# Nanobody variants against a DUF6634 family protein from Thalassobaculum

Target, the Thalassobaculum DUF6634 family protein (possibly a single domain of it): MKPSQKNRYRYEIEVFERLLGDLKAIAAGGGPTETELAAAPILDLYEVSTLSLPSLAGQVDGKPVDSSESTGAHLLMLHAPKLGWARTRSGYYRLGVPADRK

Starting nanobody (numbered sequentially along the chain, as is the target): EVQLVESGGGLVQPGGSLRLSCAASGFDFDDYYMSWVRQAPGKGLEWVSYIDEDGSTKNYADSVKGRFTISRDNSKNTLYLQMNSLRAEDTASYYCARNGVLLFSLDVWGQGTLVTVSS

All structures and binding effects described here were computed, not measured.

## Round 1: D52K and L102Y

Asp52, in the binder's CDR2, formed a salt bridge with target Lys82, while Leu102 in CDR3 rested against target Glu12, Phe16, Met77 and Leu78. They were changed together to lysine and tyrosine.

The variant was predicted to bind worse, and it could not be placed reliably on the target. Lysine would have brought a positive charge near Lys82, and tyrosine may have been too bulky for the space between the target's helix and strand. Either could have been responsible. The starting sequence remained the working design.

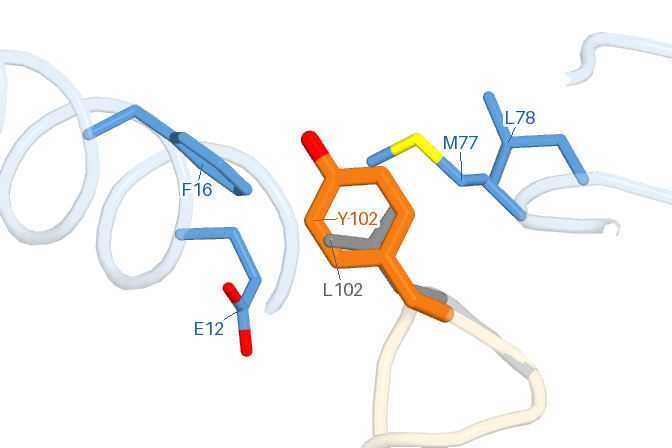
Close-up of L102Y with target Glu12, Phe16, Met77 and Leu78, showing the old side chain in gray, the new one in orange and target residues in blue. In every panel, a dashed line is a polar contact in that particular model; the text follows the consensus of the predictions, so the two can differ.

## Round 2: S56T and L103Y

The binder's CDR2 residue Ser56 was hydrogen-bonded to target Lys82. Leu103, in CDR3, lay against target Leu76 and His79 and made a backbone-to-backbone hydrogen bond with target Met77. This round substituted threonine and tyrosine, respectively.

The modelled interaction got weaker, and the pair was dropped. No dependable binding geometry emerged. Threonine retains a hydroxyl group, so the large ring at 103 seemed the likelier problem, although the effects were not separated.

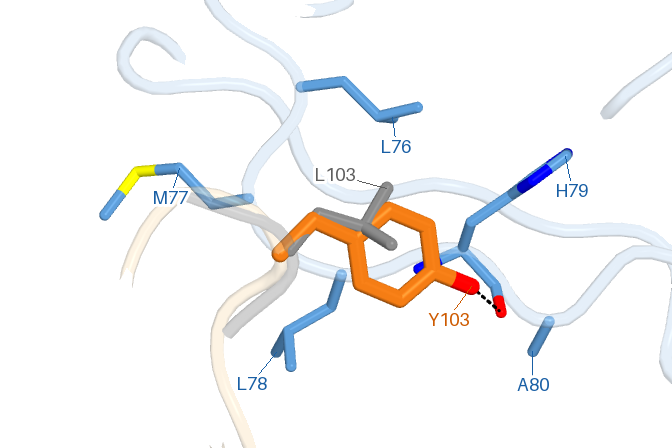
L103Y beside target residues Leu76 to Ala80.

## Round 3: T57D and L103G

Binder Thr57, in CDR2, touched the helical target residue Pro81 and was changed to aspartate. Leu103 was simultaneously reduced to glycine, which has no side chain to offer target Leu76 and His79.

This combination was computed to be unfavorable and was not kept. The binder's position was uncertain. Plausible costs included a charge against the nonpolar proline ring, lost packing at 103 and a more flexible backbone opposite target Met77.

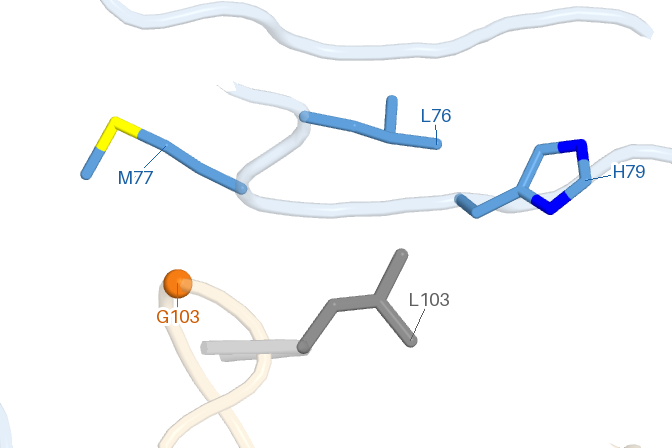
L103G, with the variant superimposed on the earlier design's pose, near target Leu76, Met77 and His79.

## Round 4: S56D

Binder Ser56, the hydrogen-bond partner of target Lys82, was replaced with aspartate.

Predicted binding was essentially unchanged, so serine stayed. Asp56 lay against Lys82 and formed a salt bridge with it, and binder Leu103 picked up a contact with target Pro54. Because the binder's Asp52 and Asp54 already paired with this lysine, further negative charge probably had little to add.

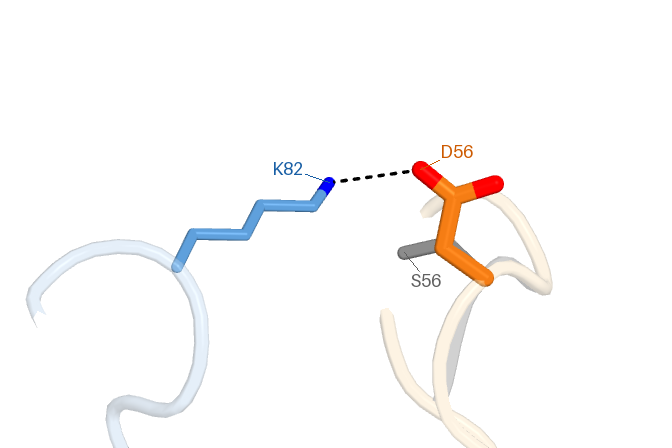
S56D next to target Lys82.

## Round 5: L103P

Binder Leu103 was changed on its own to proline. The leucine had used its side chain against target Leu76 and His79, and its backbone to bond with Met77 in a target strand.

The proline variant was predicted to bind worse and was set aside. It gave no trustworthy model of the complex. Proline lacks a backbone NH, restricts the loop and has less reach than leucine, so it probably compromised strand pairing, packing or both. This suggested that disturbing position 103 could have sufficed to explain rounds 2 and 3.

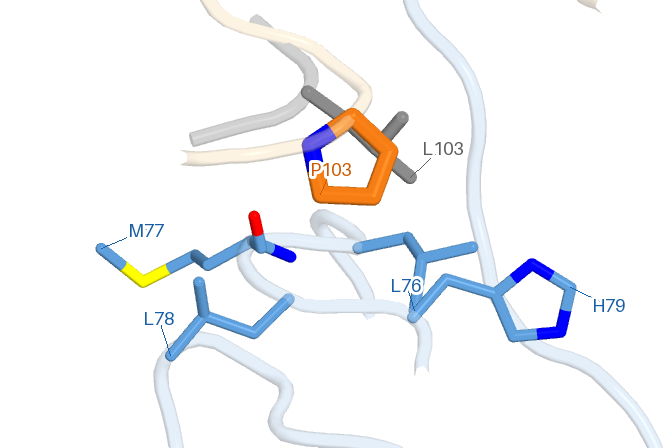
L103P, overlaid on the earlier design's pose, with target residues Leu76 to His79.

## Round 6: D31Y and L103Y

Asp31, in the binder's CDR1, made a salt bridge with Lys2 near the target's N terminus. It became tyrosine, as did Leu103, the residue lying along target Leu76, Met77 and His79.

The modelled interaction weakened, leaving the working design as it was. Again, the placement of the binder was unreliable. Tyr31 could not have kept the charge pair, but L103Y was shared with round 2, and crowding at 103 would account for both results.

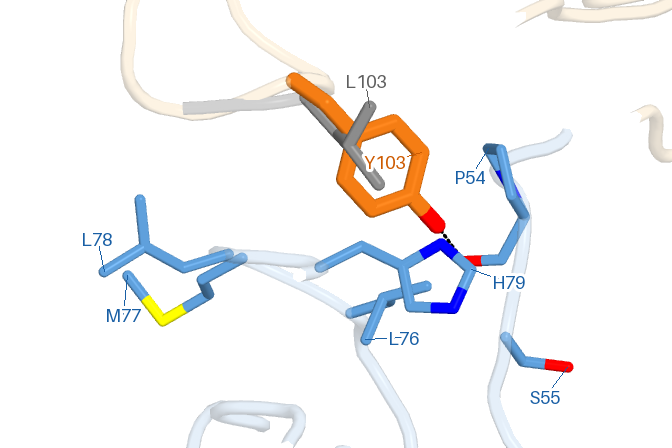
L103Y among target Pro54, Ser55 and Leu76 to His79.

## Round 7: D31E

Binder Asp31, paired with target Lys2, was lengthened to glutamate.

The change was computed to be neutral and was not adopted. Glu31 preserved the salt bridge and also packed against Lys2, while a backbone hydrogen bond between binder Leu45 and target Thr50 disappeared. Lys2 lies in a loop and has a flexible side chain, which may have let it accommodate either acid.

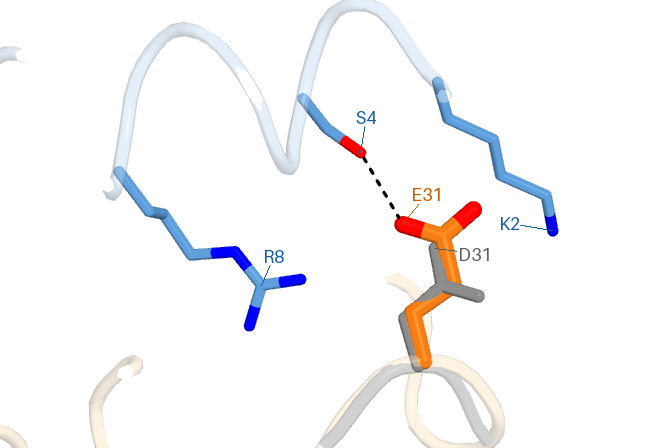
D31E with target Lys2, Ser4 and Arg8.

## Round 8: D52N

Binder Asp52, which formed a salt bridge with target Lys82, was exchanged for asparagine, an uncharged residue of similar shape.

The variant was predicted to bind about as well as the working design, which was retained. Asn52 only grazed target Pro81 and Lys82. The salt bridge therefore appeared dispensable, perhaps because binder Asp54 and Ser56 were still available to the lysine. Tolerance of a neutral residue did not establish that the charge reversal in round 1 was harmless.

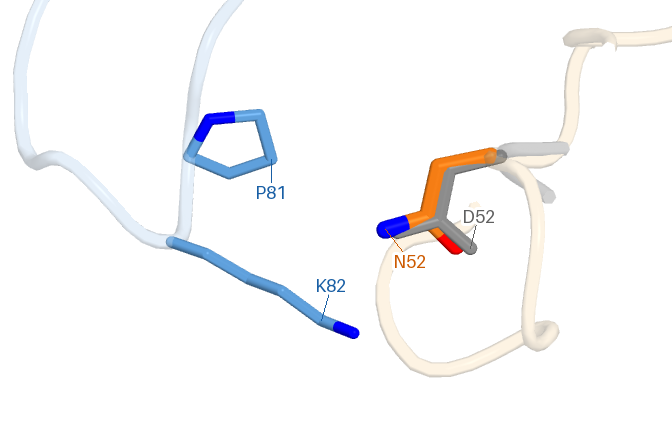
D52N near target Pro81 and Lys82.

## Round 9: L102I

Binder Leu102, seated against target Glu12, Phe16, Met77 and Leu78, was replaced by its isomer isoleucine.

The modelled interaction held steady, and leucine was kept. Ile102 touched the same target residues, while the neighboring binder Leu103 gained packing against target Pro54 and Met77. This largely hydrophobic site seemed to accept an aliphatic side chain of this size regardless of its branching.

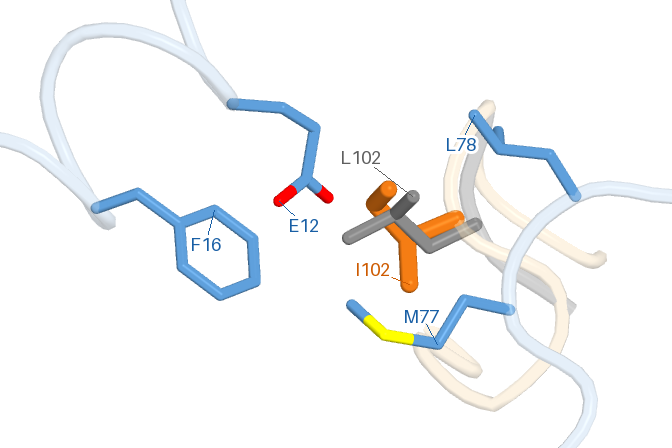
L102I against target Glu12, Phe16, Met77 and Leu78.

## Round 10: S105E

Ser105, in the binder's CDR3, was hydrogen-bonded to Glu12 on a target helix. It was changed to glutamate.

This change was computed to be favorable, and the variant became the working design. Glu105 nevertheless sat close to the like charge of Glu12, an arrangement that would ordinarily be repulsive. Binder Leu103 gained a contact with target Pro54, but that had also appeared in rounds 4 and 9 without benefit. The contacts did not explain the improvement.

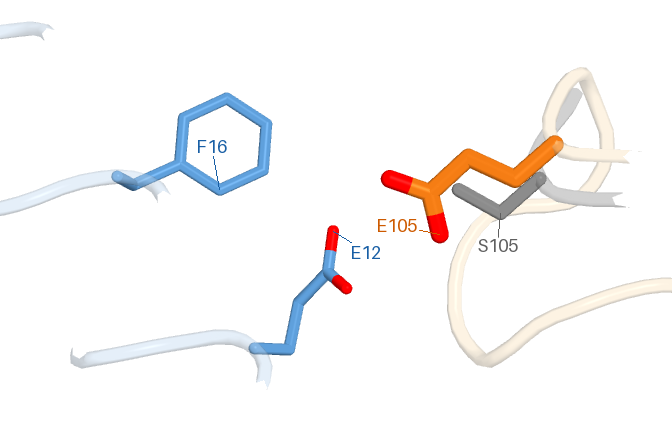
S105E alongside target Glu12 and Phe16.

## Round 11: Y50F and G100F

Binder Tyr50, in CDR2, lay against target Pro54 and hydrogen-bonded to target His79, whereas Gly100 in CDR3 made only marginal contact with target Arg8. Both became phenylalanine.

The modelled interaction got stronger, and both changes were carried forward with S105E. Phe50 packed against target Pro54, Leu76 and His79, and Phe100 reached target Arg8 and Tyr11. Binder Tyr33 gained packing and further hydrogen bonding with His79, while binder Asp31 lost packing against target Lys2.

The ring at 100 probably covered helix surface that glycine had left open, and removing the hydroxyl at 50 may have freed His79 to engage Tyr33. Neither change was tested alone, so the gain belonged to the pair.

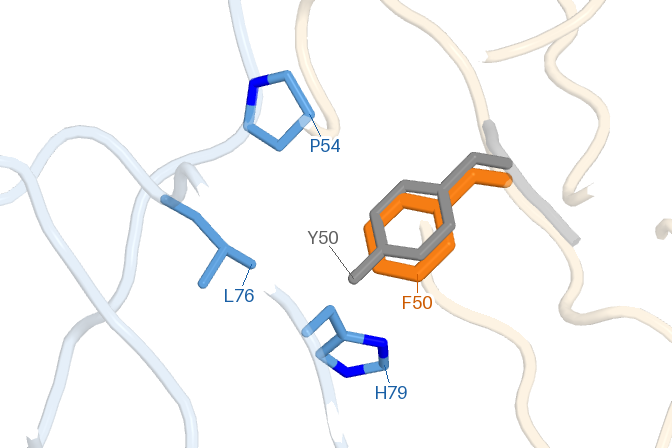
Y50F with target Pro54, Leu76 and His79.

## Round 12: Y33W

Tyr33, in the binder's CDR1, packed against target His79 and hydrogen-bonded to both its backbone and its side chain. Tryptophan was introduced in its place.

Predicted binding neither rose nor fell appreciably, and tyrosine was retained. Trp33 kept the packing without the hydrogen bonds, and a new hydrogen bond joined binder Glu53 to target Gln5. That bond or the broader ring may have offset the loss.

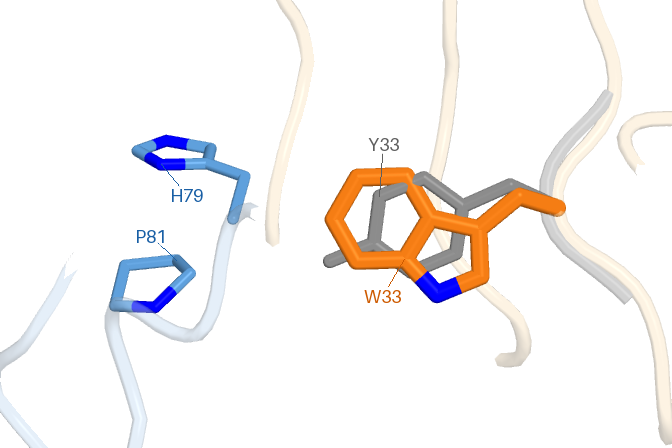
Y33W beside target His79 and Pro81.

## Round 13: D54E

Binder Asp54, a CDR2 residue in a salt bridge with target Lys82, was extended to glutamate.

The computed effect was negligible, so the working design stood. Glu54 formed the same salt bridge, suggesting that this lysine, like target Lys2, was indifferent to the length of its acidic partner.

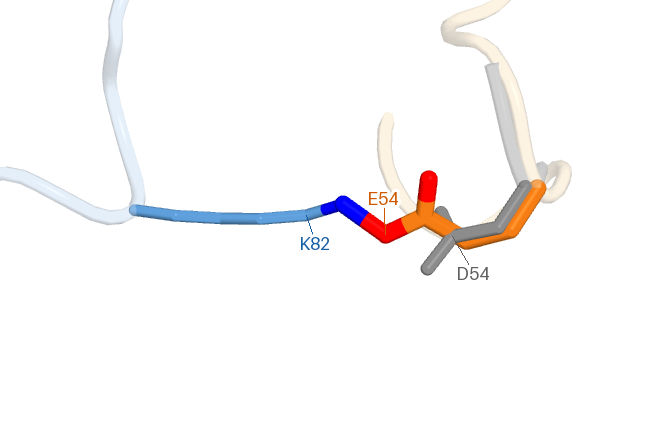
D54E next to target Lys82.

## Round 14: Y33F and V101N

Binder Tyr33, which packed and hydrogen-bonded at target His79, was changed to phenylalanine. In the same variant, asparagine replaced Val101, a CDR3 residue lying against target Arg8, Tyr9 and Glu12.

The result was predicted to bind far worse and was discarded. No credible docked arrangement was obtained. Tryptophan had given up the hydrogen bonds at 33 without a net penalty, which cast more suspicion on placing a polar amide where valine had packed against the helix. However, phenylalanine might not have compensated as tryptophan did, and the cause remained unresolved.

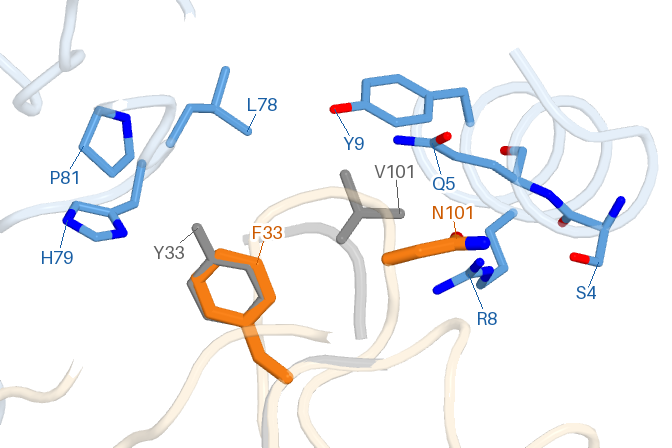
V101N and Y33F, mapped onto the earlier design's pose, with target Ser4, Gln5, Arg8, Tyr9, Leu78, His79 and Pro81.

## Round 15: L102I

Isoleucine was tried at binder position 102 in the working design that now carried Y50F, G100F and S105E. Here Leu102 contacted target Phe16, Met77 and Leu78.

The modelled interaction was about as strong as before, and leucine stayed. Ile102 kept those partners and added target Glu12. New packing also appeared between binder Asp31 and target Lys2, binder Phe100 and target Glu12, and binder Leu103 and target Met77. As in round 9, the isomers appeared interchangeable despite the added contacts.

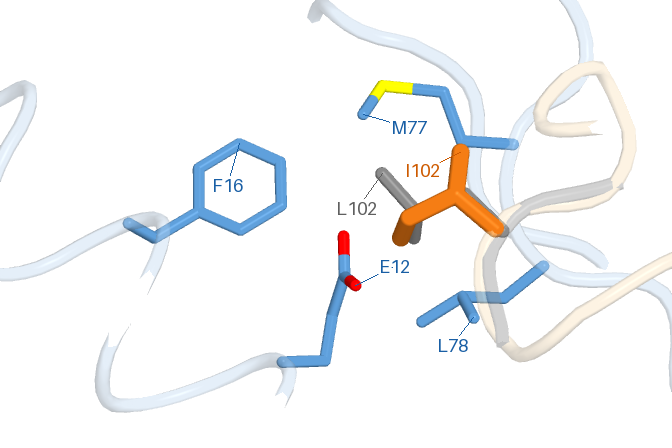
L102I in the updated design, with target Glu12, Phe16, Met77 and Leu78.

## Round 16: T57V

Binder Thr57, by now touching target His79 as well as Pro81, was changed to valine, replacing a hydroxyl with a methyl group.

The variant was predicted to bind better and became the working design. Val57 packed against Pro81 but no longer against His79. A fully nonpolar side chain probably suited the proline ring better, an inference compatible with the unfavorable variant carrying aspartate here in round 3.

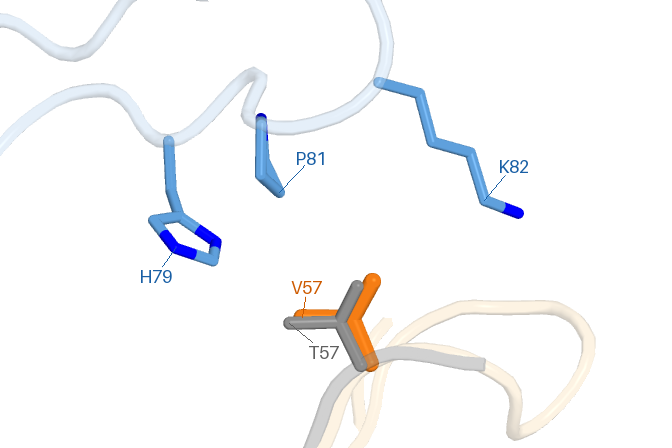
T57V with target His79, Pro81 and Lys82.

## Final design

The best design combined Y50F, T57V, G100F and S105E. It was predicted to bind far better than the starting nanobody, although confidence in its modelled interface was only moderate.

Final sequence: EVQLVESGGGLVQPGGSLRLSCAASGFDFDDYYMSWVRQAPGKGLEWVSFIDEDGSVKNYADSVKGRFTISRDNSKNTLYLQMNSLRAEDTASYYCARNFVLLFELDVWGQGTLVTVSS

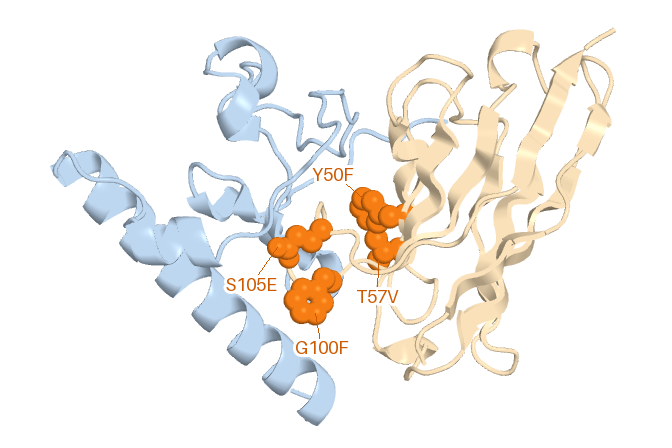
The whole final complex, with the target in pale blue, the binder in pale orange and side chains that differ from the start as orange spheres.

## What the predictions favored against this target

The modelled interface centered on a hydrophobic stretch of CDR3. The predictions favored keeping binder Val101 against the target helix, leucine or isoleucine at 102 against target Phe16, Met77 and Leu78, and Leu103 with its backbone paired to Met77. Binder Phe104 contacted target Leu53, Leu75 and Met77, and framework residues Leu45 to Trp47 ran along target Thr50 to Pro54, but these binder positions were never varied.

Around this core, the predictions favored valine at binder position 57 against target Pro81, and phenylalanines at 50 and 100, as a pair, facing the target's Pro54–His79 patch and Arg8–Tyr11 surface. Tyrosine or tryptophan served at 33, against target His79. Glutamate was preferred to serine at 105 for reasons the contacts left unclear.

The charged contacts were more permissive. Either acid served at binder positions 31 and 54, opposite target Lys2 and Lys82, and neither removing the charge at 52 nor adding one at 56 altered predicted binding appreciably.

The clearest change to avoid was proline at 103, and every variant with glycine or tyrosine there was also computed to be unfavorable. D52K with L102Y was disfavored, and Y33F with V101N strongly so, although the individual contributions within those pairs were unknown.